# Exploring a minibinder interface, round by round

The target is a transglycosylase SLT domain-containing protein from Pseudomonadaceae.

Target sequence: MVKSRAVIITAISVSIWAQSAQAAVPSAYQLIAQTTGVPPVVLYAVALQESGKTIHPKLHRPWPWTLNVAGKSYYYANQHKACTALHIALKAHNPKNIDVGIAQINWGWNPGIFASPCEALNPYKNLTAAGHLLRKHYRASGDWNVATGLYHHPAGGHIAARYQKSVAQRLNTLRYITTTQK

Starting binder sequence: MKKKTKKEYEELAEKLWKLQEKVVNSLVEFYKKLDNFKSEEEKEKAKKEVEELMKEYEKLLKEVEE

A model of the two together, with the target as the first chain:
Amino acid sequence: MVKSRAVIITAISVSIWAQSAQAAVPSAYQLIAQTTGVPPVVLYAVALQESGKTIHPKLHRPWPWTLNVAGKSYYYANQHKACTALHIALKAHNPKNIDVGIAQINWGWNPGIFASPCEALNPYKNLTAAGHLLRKHYRASGDWNVATGLYHHPAGGHIAARYQKSVAQRLNTLRYITTTQK
Amino acid sequence: MKKKTKKEYEELAEKLWKLQEKVVNSLVEFYKKLDNFKSEEEKEKAKKEVEELMKEYEKLLKEVEE
Repeated sequence: MVKSRAVIITAISVSIWAQSAQAAVPSAYQLIAQTTGVPPVVLYAVALQESGKTIHPKLHRPWPWTLNVAGKSYYYANQHKACTALHIALKAHNPKNIDVGIAQINWGWNPGIFASPCEALNPYKNLTAAGHLLRKHYRASGDWNVATGLYHHPAGGHIAARYQKSVAQRLNTLRYITTTQK
Repeated sequence: MKKKTKKEYEELAEKLWKLQEKVVNSLVEFYKKLDNFKSEEEKEKAKKEVEELMKEYEKLLKEVEE
């Protein structure tokens, strides 16, 4: 057994042990992953990366009422407030600079996915779109880790690789917690 | 009217973030099931449960923000 793996286990146990292995991936992501053909841990790791707000170093949760407008993140208490802000942002900014919802779907690069801007904030529809996009990149690359990088930055390169590495670290943590030995 | 200690603020913030997870789970489950509820009574009950969680979230958020 590799010593580095034991060190990772210890760190994970200290930080997030209370979540238990069975509850490592919340049911929302398991439901969407089932219908989109994406591994649940991949979908959840992307959502954590995209809209997770850290109030405390050990606590990190994705949130549906989330916008990124020209590089700045905004968090809203409810859909109505987020939807109002989104309409204002779409009038004031290039739609390609606006990411929407729990999985931060870029509005300008993904025309036609949602019936309206406010629908993109719906976590069921947003995560479903994310799952379809991730599966598309998986079909192109054959690799779920690569797919996460391309999800974030379809042009690839350094930006996609950095995102992919960050998600891979989350995936290793999540998969270890939910590991079933054969 | 007392100012919260750092510890009290962190405990409220952790409670808020746990509630956020429940809200997301409830919203996804509700919308996934929207056209497949067994009855209008079951649908309305599920809708009210999500609304109650949202009210709890907004109340706790106000408490954190003062």

All structures and binding effects described here are computed, not measured in a laboratory.

## Round 1: V28W

The starting design is the first template, meaning the best design so far. Its first-helix residue V28 nestles against target A28, I32, P123 and Y124. With V28W, predicted binding deteriorates sharply versus the template. No reliable binding arrangement emerges, probably because tryptophan overfills this hydrophobic niche.

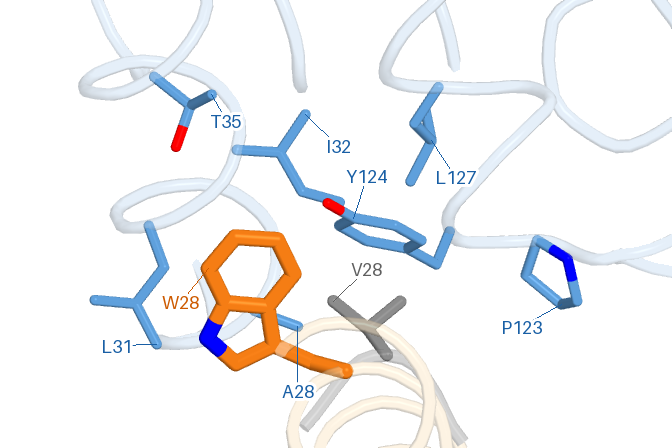
V28W near target A28, I32, P123 and Y124, with the old side chain gray, the new one orange and target residues blue. Here and below, any dashes link polar atoms that lie close in one sampled model; the text follows the consensus of the predictions, so the two can differ.

## Round 2: W17A/V24I

Binder W17 rests on target L59 and R61, and V24 on target P64 and I102. W17A/V24I leaves the modelled complex about as stable as the template's. Both replacements keep those partners, which may explain the tolerance, though opposing effects could also cancel. The template stays.

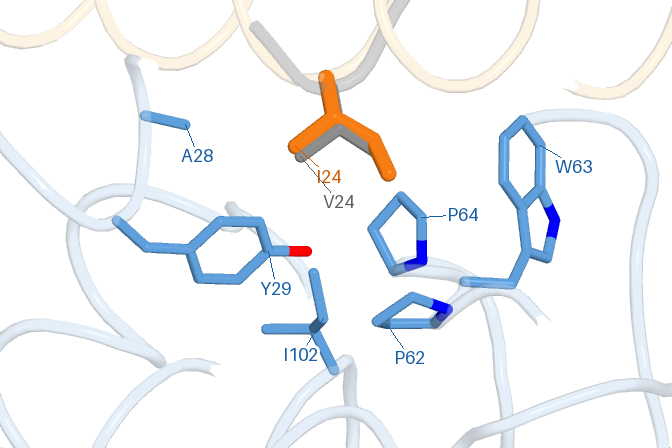
V24I beside target P64 and I102.

## Round 3: A13S/E21K

Binder A13 touches target I55, while E21 lies against target P26 and forms a salt bridge with R61. Computationally, the binder carrying A13S/E21K binds very unfavorably compared with the template. Its placement is uncertain. Lysine could repel the arginine, but the polar serine may also contribute.

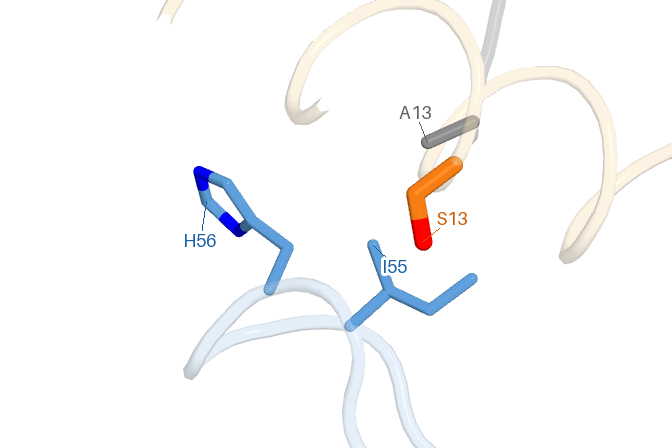
A13S, overlaid on the template's pose, near target I55 and H56.

## Round 4: V28M

This round returns to binder V28, between target A28, I32, P123 and Y124. Predicted binding after V28M is far worse than the template's, with no dependable docking. Methionine, like tryptophan, is hydrophobic, so the site seems to need valine's compact shape as well.

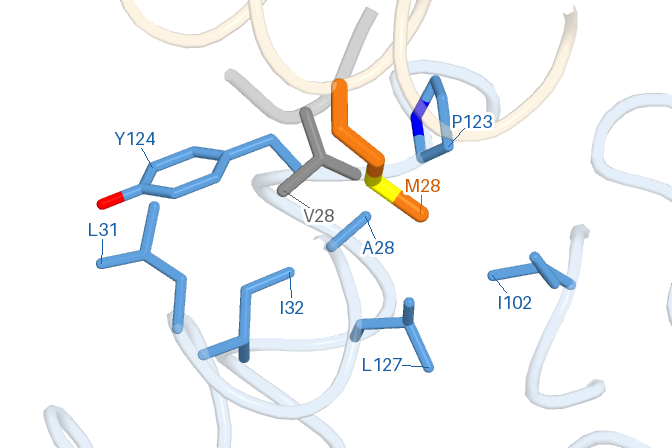
V28M among target A28, I32, P123 and Y124.

## Round 5: E21W

Binder E21, the charge partner of target R61, now changes alone. With E21W, computed binding falls far below the template's. No convincing complex forms; losing the salt bridge while adding bulk is a plausible cause.

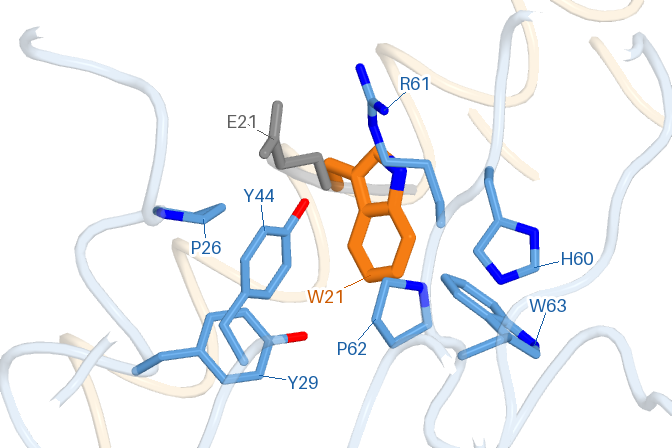
E21W, superimposed on the template's pose, near target P26 and R61.

## Round 6: N25Y/L27F

Binder N25 hydrogen-bonds to the backbone of target A28, and L27 contacts target W65 and P123. N25Y/L27F is predicted to destabilize the complex severely relative to the template. The binder finds no trustworthy position, and either larger ring might crowd the interface.

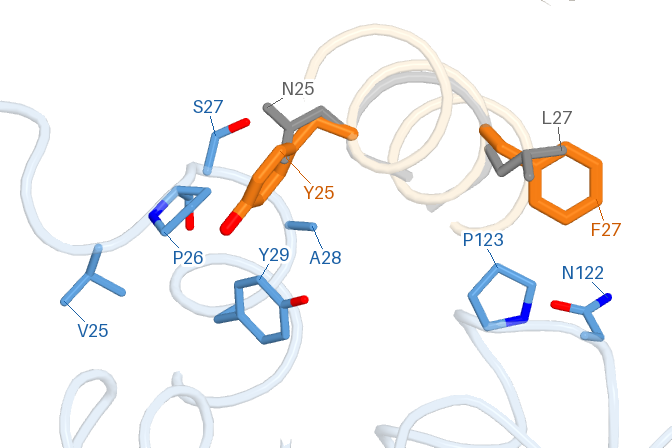
N25Y/L27F, overlaid on the template's pose, near target A28 and P123.

## Round 7: E10D/E21F

Binder E10 only grazes target H56, whereas E21 engages target P26 and R61. Computationally, E10D/E21F binds unfavorably compared with the template. D10 forms a salt bridge with target K58, and F21 lies on target A24 and P26. These gains may not repay the lost pairing with R61.

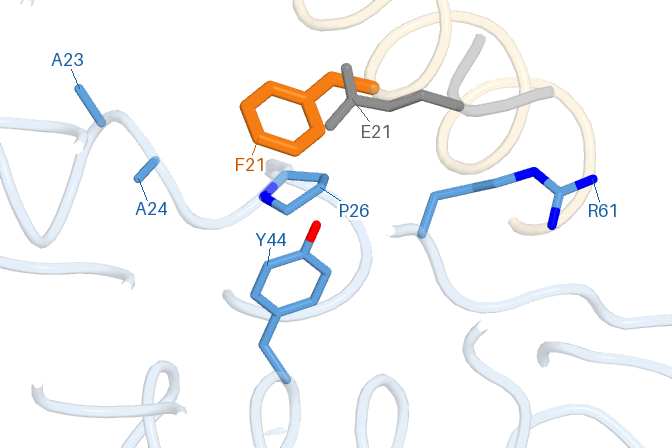
E21F near target A24, P26 and R61.

## Round 8: V24D

Binder V24 sits against the target's nonpolar loop residues P64 and I102. Predicted binding after V24D is worse than the template's. The binder shifts, and D24 meets target P26 and Y29 and pairs with R61. A new salt bridge apparently cannot replace the hydrophobic fit.

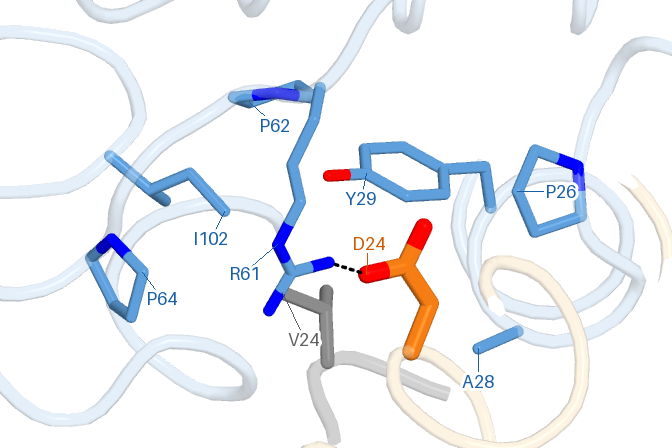
V24D amid target P26, Y29, R61, P64 and I102.

## Round 9: Q20N/V24I

Binder Q20 leans on target W63, one helical turn from V24 and its partners, target P64 and I102. With Q20N/V24I, predicted binding improves over the template.

The shorter N20 contacts target R61 and hydrogen-bonds to the backbone of P62. I24 keeps valine's partners and also reaches P62. Since V24I brought no net gain alongside W17A, the new hydrogen bond is an attractive explanation, but neither substitution is tested alone. Both pass into the new template.

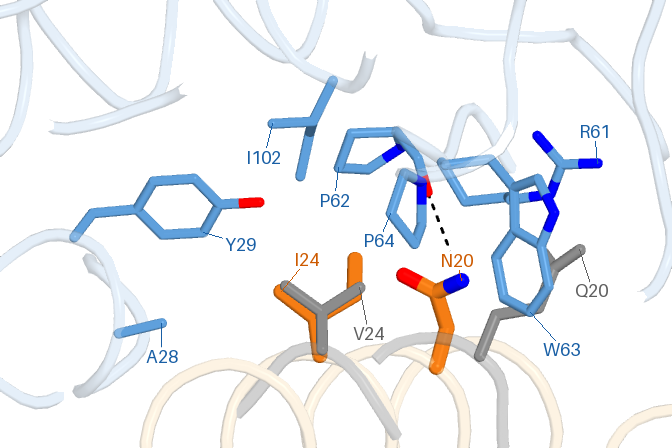
Q20N/V24I beside target R61, P62, P64 and I102.

## Round 10: Y57F

On the binder's second helix, Y57 touches target W63 and, in this template, hydrogen-bonds to R61. Y57F stabilizes the modelled complex relative to the template.

F57 lies against both target W63 and W65, while binder W17 gains hydrogen bonds with target H60 and R61. Removing the hydroxyl may let the ring settle better among the tryptophans, outweighing its lost hydrogen bond. This variant becomes the template.

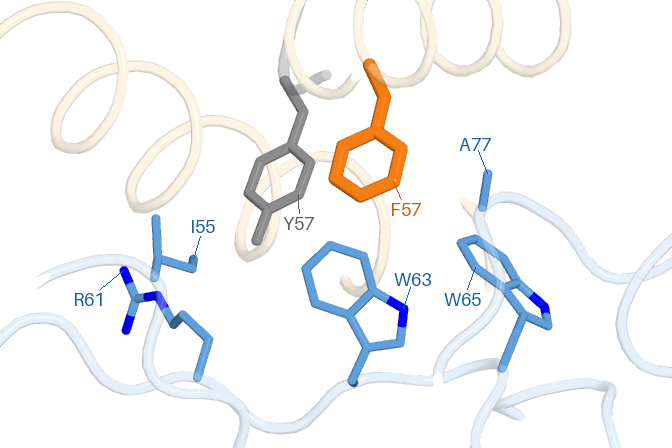
Y57F near target R61, W63 and W65.

## Round 11: M54A

Binder M54, also on the second helix, now rests on target W65. Computationally, M54A binds much less favorably than the template. A54 makes no lasting target contact, and binder W17 loses its hold on target I55 and H60. Methionine's reach probably helps seat the whole binder.

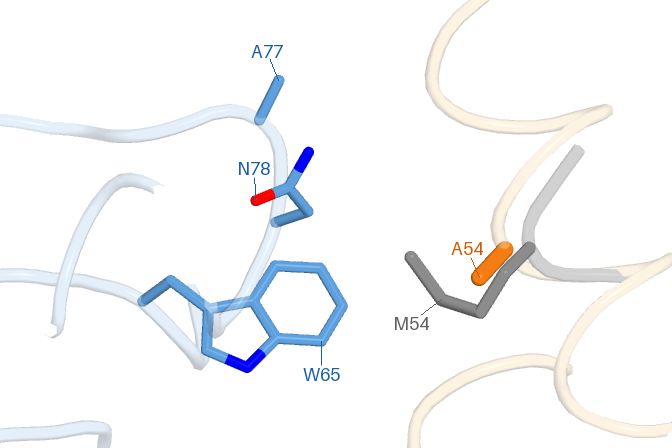
M54A near target W65, A77 and N78.

## Round 12: W17A/E21D

Binder W17 now spans target I55, L59, H60 and R61, while E21 contacts target P26 and R61. Predicted binding after W17A/E21D is far worse than the template's.

D21 preserves the salt bridge, but A17 touches only R61, and binder N20 loses its bond to target P62. W17 may matter more than it did in round 2, although the shorter acid could share the blame.

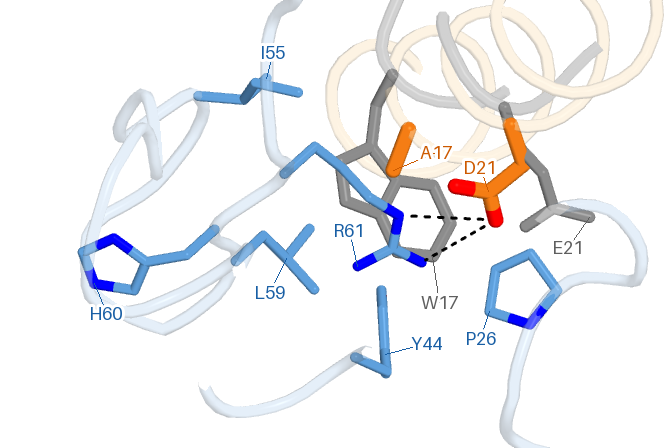
W17A/E21D near target P26, I55, L59, H60 and R61.

## Round 13: Y31L

Binder Y31, late in the first helix, lies against target N122 and Y124. With Y31L, computed binding deteriorates greatly versus the template. No reliable complex results, suggesting that leucine cannot stand in for the broad aromatic ring.

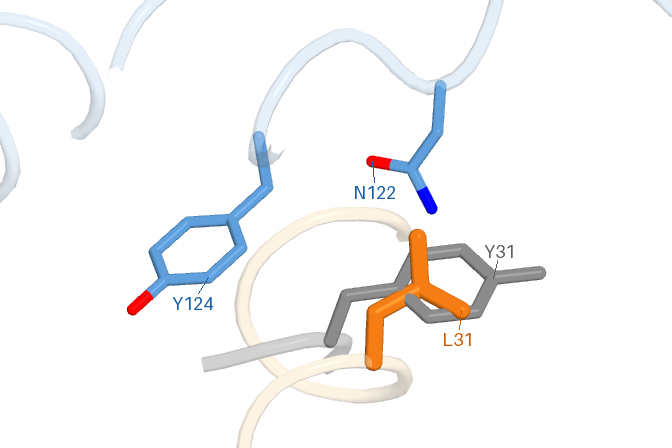
Y31L beside target N122 and Y124.

## Round 14: N25K/Y31R

Binder N25 hydrogen-bonds to target S27 and the A28 backbone, while Y31 covers target N122 and Y124. N25K/Y31R is predicted to destabilize the complex relative to the template.

K25 merely brushes asparagine's partners. R31 keeps tyrosine's contacts and pairs with target E119, but approaches the positively charged K125. Lost hydrogen bonds, repulsion or the missing ring could each contribute.

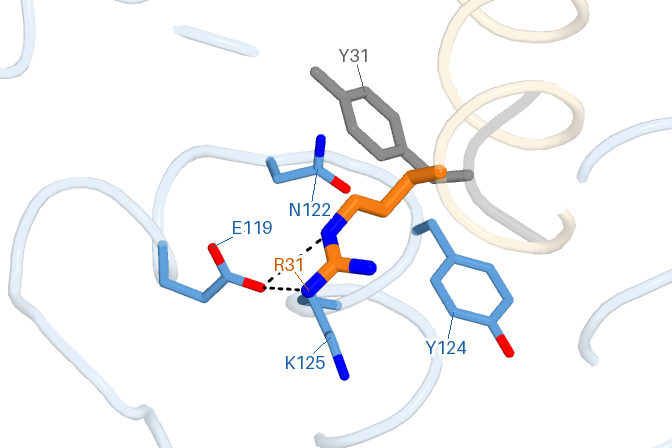
Y31R among target E119, N122, Y124 and K125.

## Round 15: N25V/E58K

Binder N25 bonds to target S27 and A28, and E58, on the second helix, hydrogen-bonds to target N78. Computationally, N25V/E58K binds far less favorably than the template. The binder shifts, with V25 resting on target A28 and K58 only skimming A77. Losing polar anchors on both helices is the likely cost.

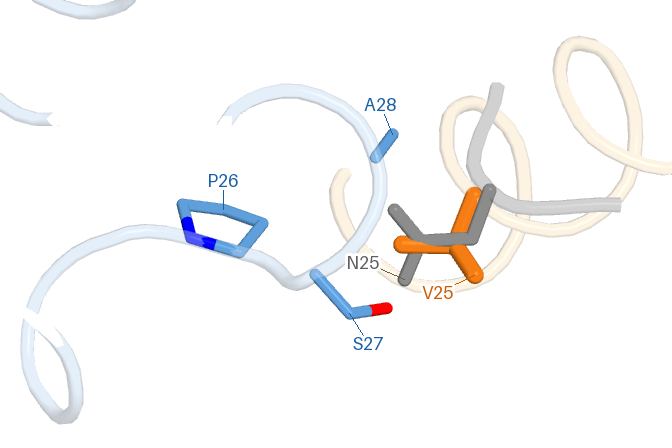
N25V beside target P26, S27 and A28.

## Round 16: K32Y/D35Q

Binder K32 touches target Y124, while D35, in a loop, has no persistent partner. Predicted binding after K32Y/D35Q is on par with the template's. Y32 extends to target L31 and T35, and Q35 stays unengaged. The added contacts bring no evident benefit, and the template is kept.

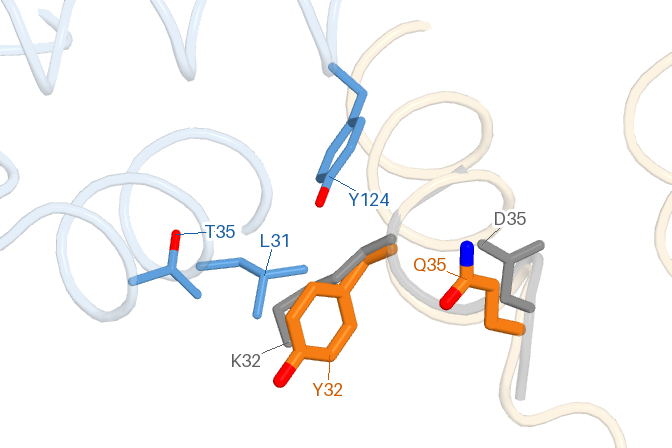
K32Y/D35Q near target L31, T35 and Y124.

## Round 17: Y9L/L61Y

Binder Y9 hydrogen-bonds to the target's I55 backbone and touches H56; L61, on the second helix, contacts target W63 and A77. With Y9L/L61Y, predicted binding holds steady versus the template. L9 lets go of the target, while Y61 keeps leucine's partners and adds target K53. Loss and gain may balance, and neither substitution is retained.

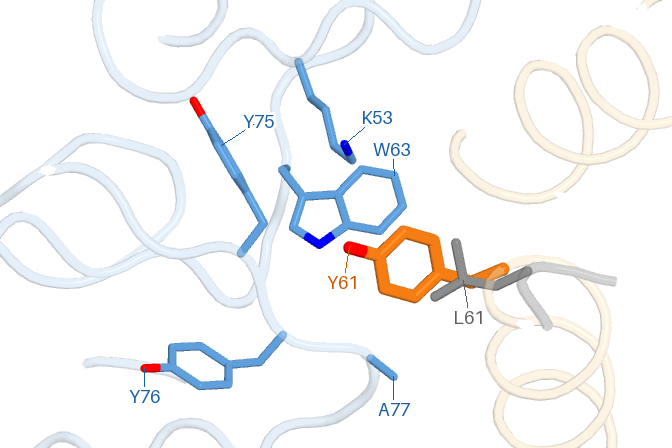
L61Y near target K53, W63 and A77.

## The resulting design

The best design is the round 10 template, carrying Q20N/V24I/Y57F. It is predicted to bind far better than the start, with a confidently modelled interface.

Final binder sequence: MKKKTKKEYEELAEKLWKLNEKVINSLVEFYKKLDNFKSEEEKEKAKKEVEELMKEFEKLLKEVEE

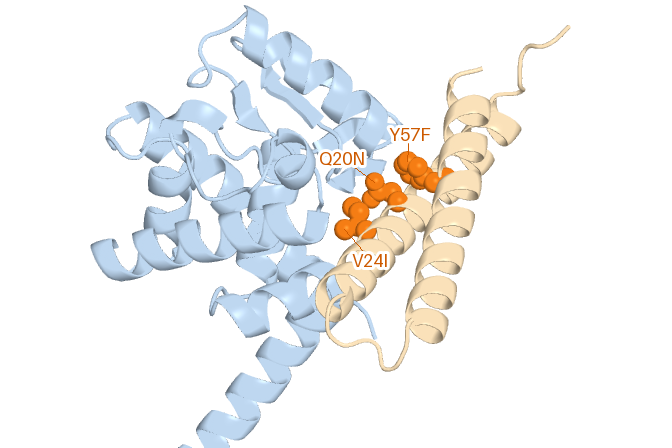
The final complex, with the target pale blue, the binder pale orange and the substituted side chains as orange spheres.

## What this target wants

Along the binder's first helix, the predictions favor a compact valine at 28, a branched hydrophobic residue at 24 against target P64 and I102, and tyrosine at 31 against target N122 and Y124. They also favor glutamate at 21 facing target R61. Asparagines at 20 and 25 reach the target's backbone, and W17 covers its strand residues, though evidence for these comes only from paired substitutions.

On the second helix, the predictions favor M54 and F57 against the target's tryptophan-bearing loop, probably supported by E58 bonding to target N78. Binder positions 9, 32, 35 and 61 appear more forgiving.

The changes to avoid are enlarging binder residue 28, putting an acid at 24, removing the charge at 21, trimming 54 and giving up the ring at 31. In these models, new salt bridges elsewhere do not make up for disturbing that fit.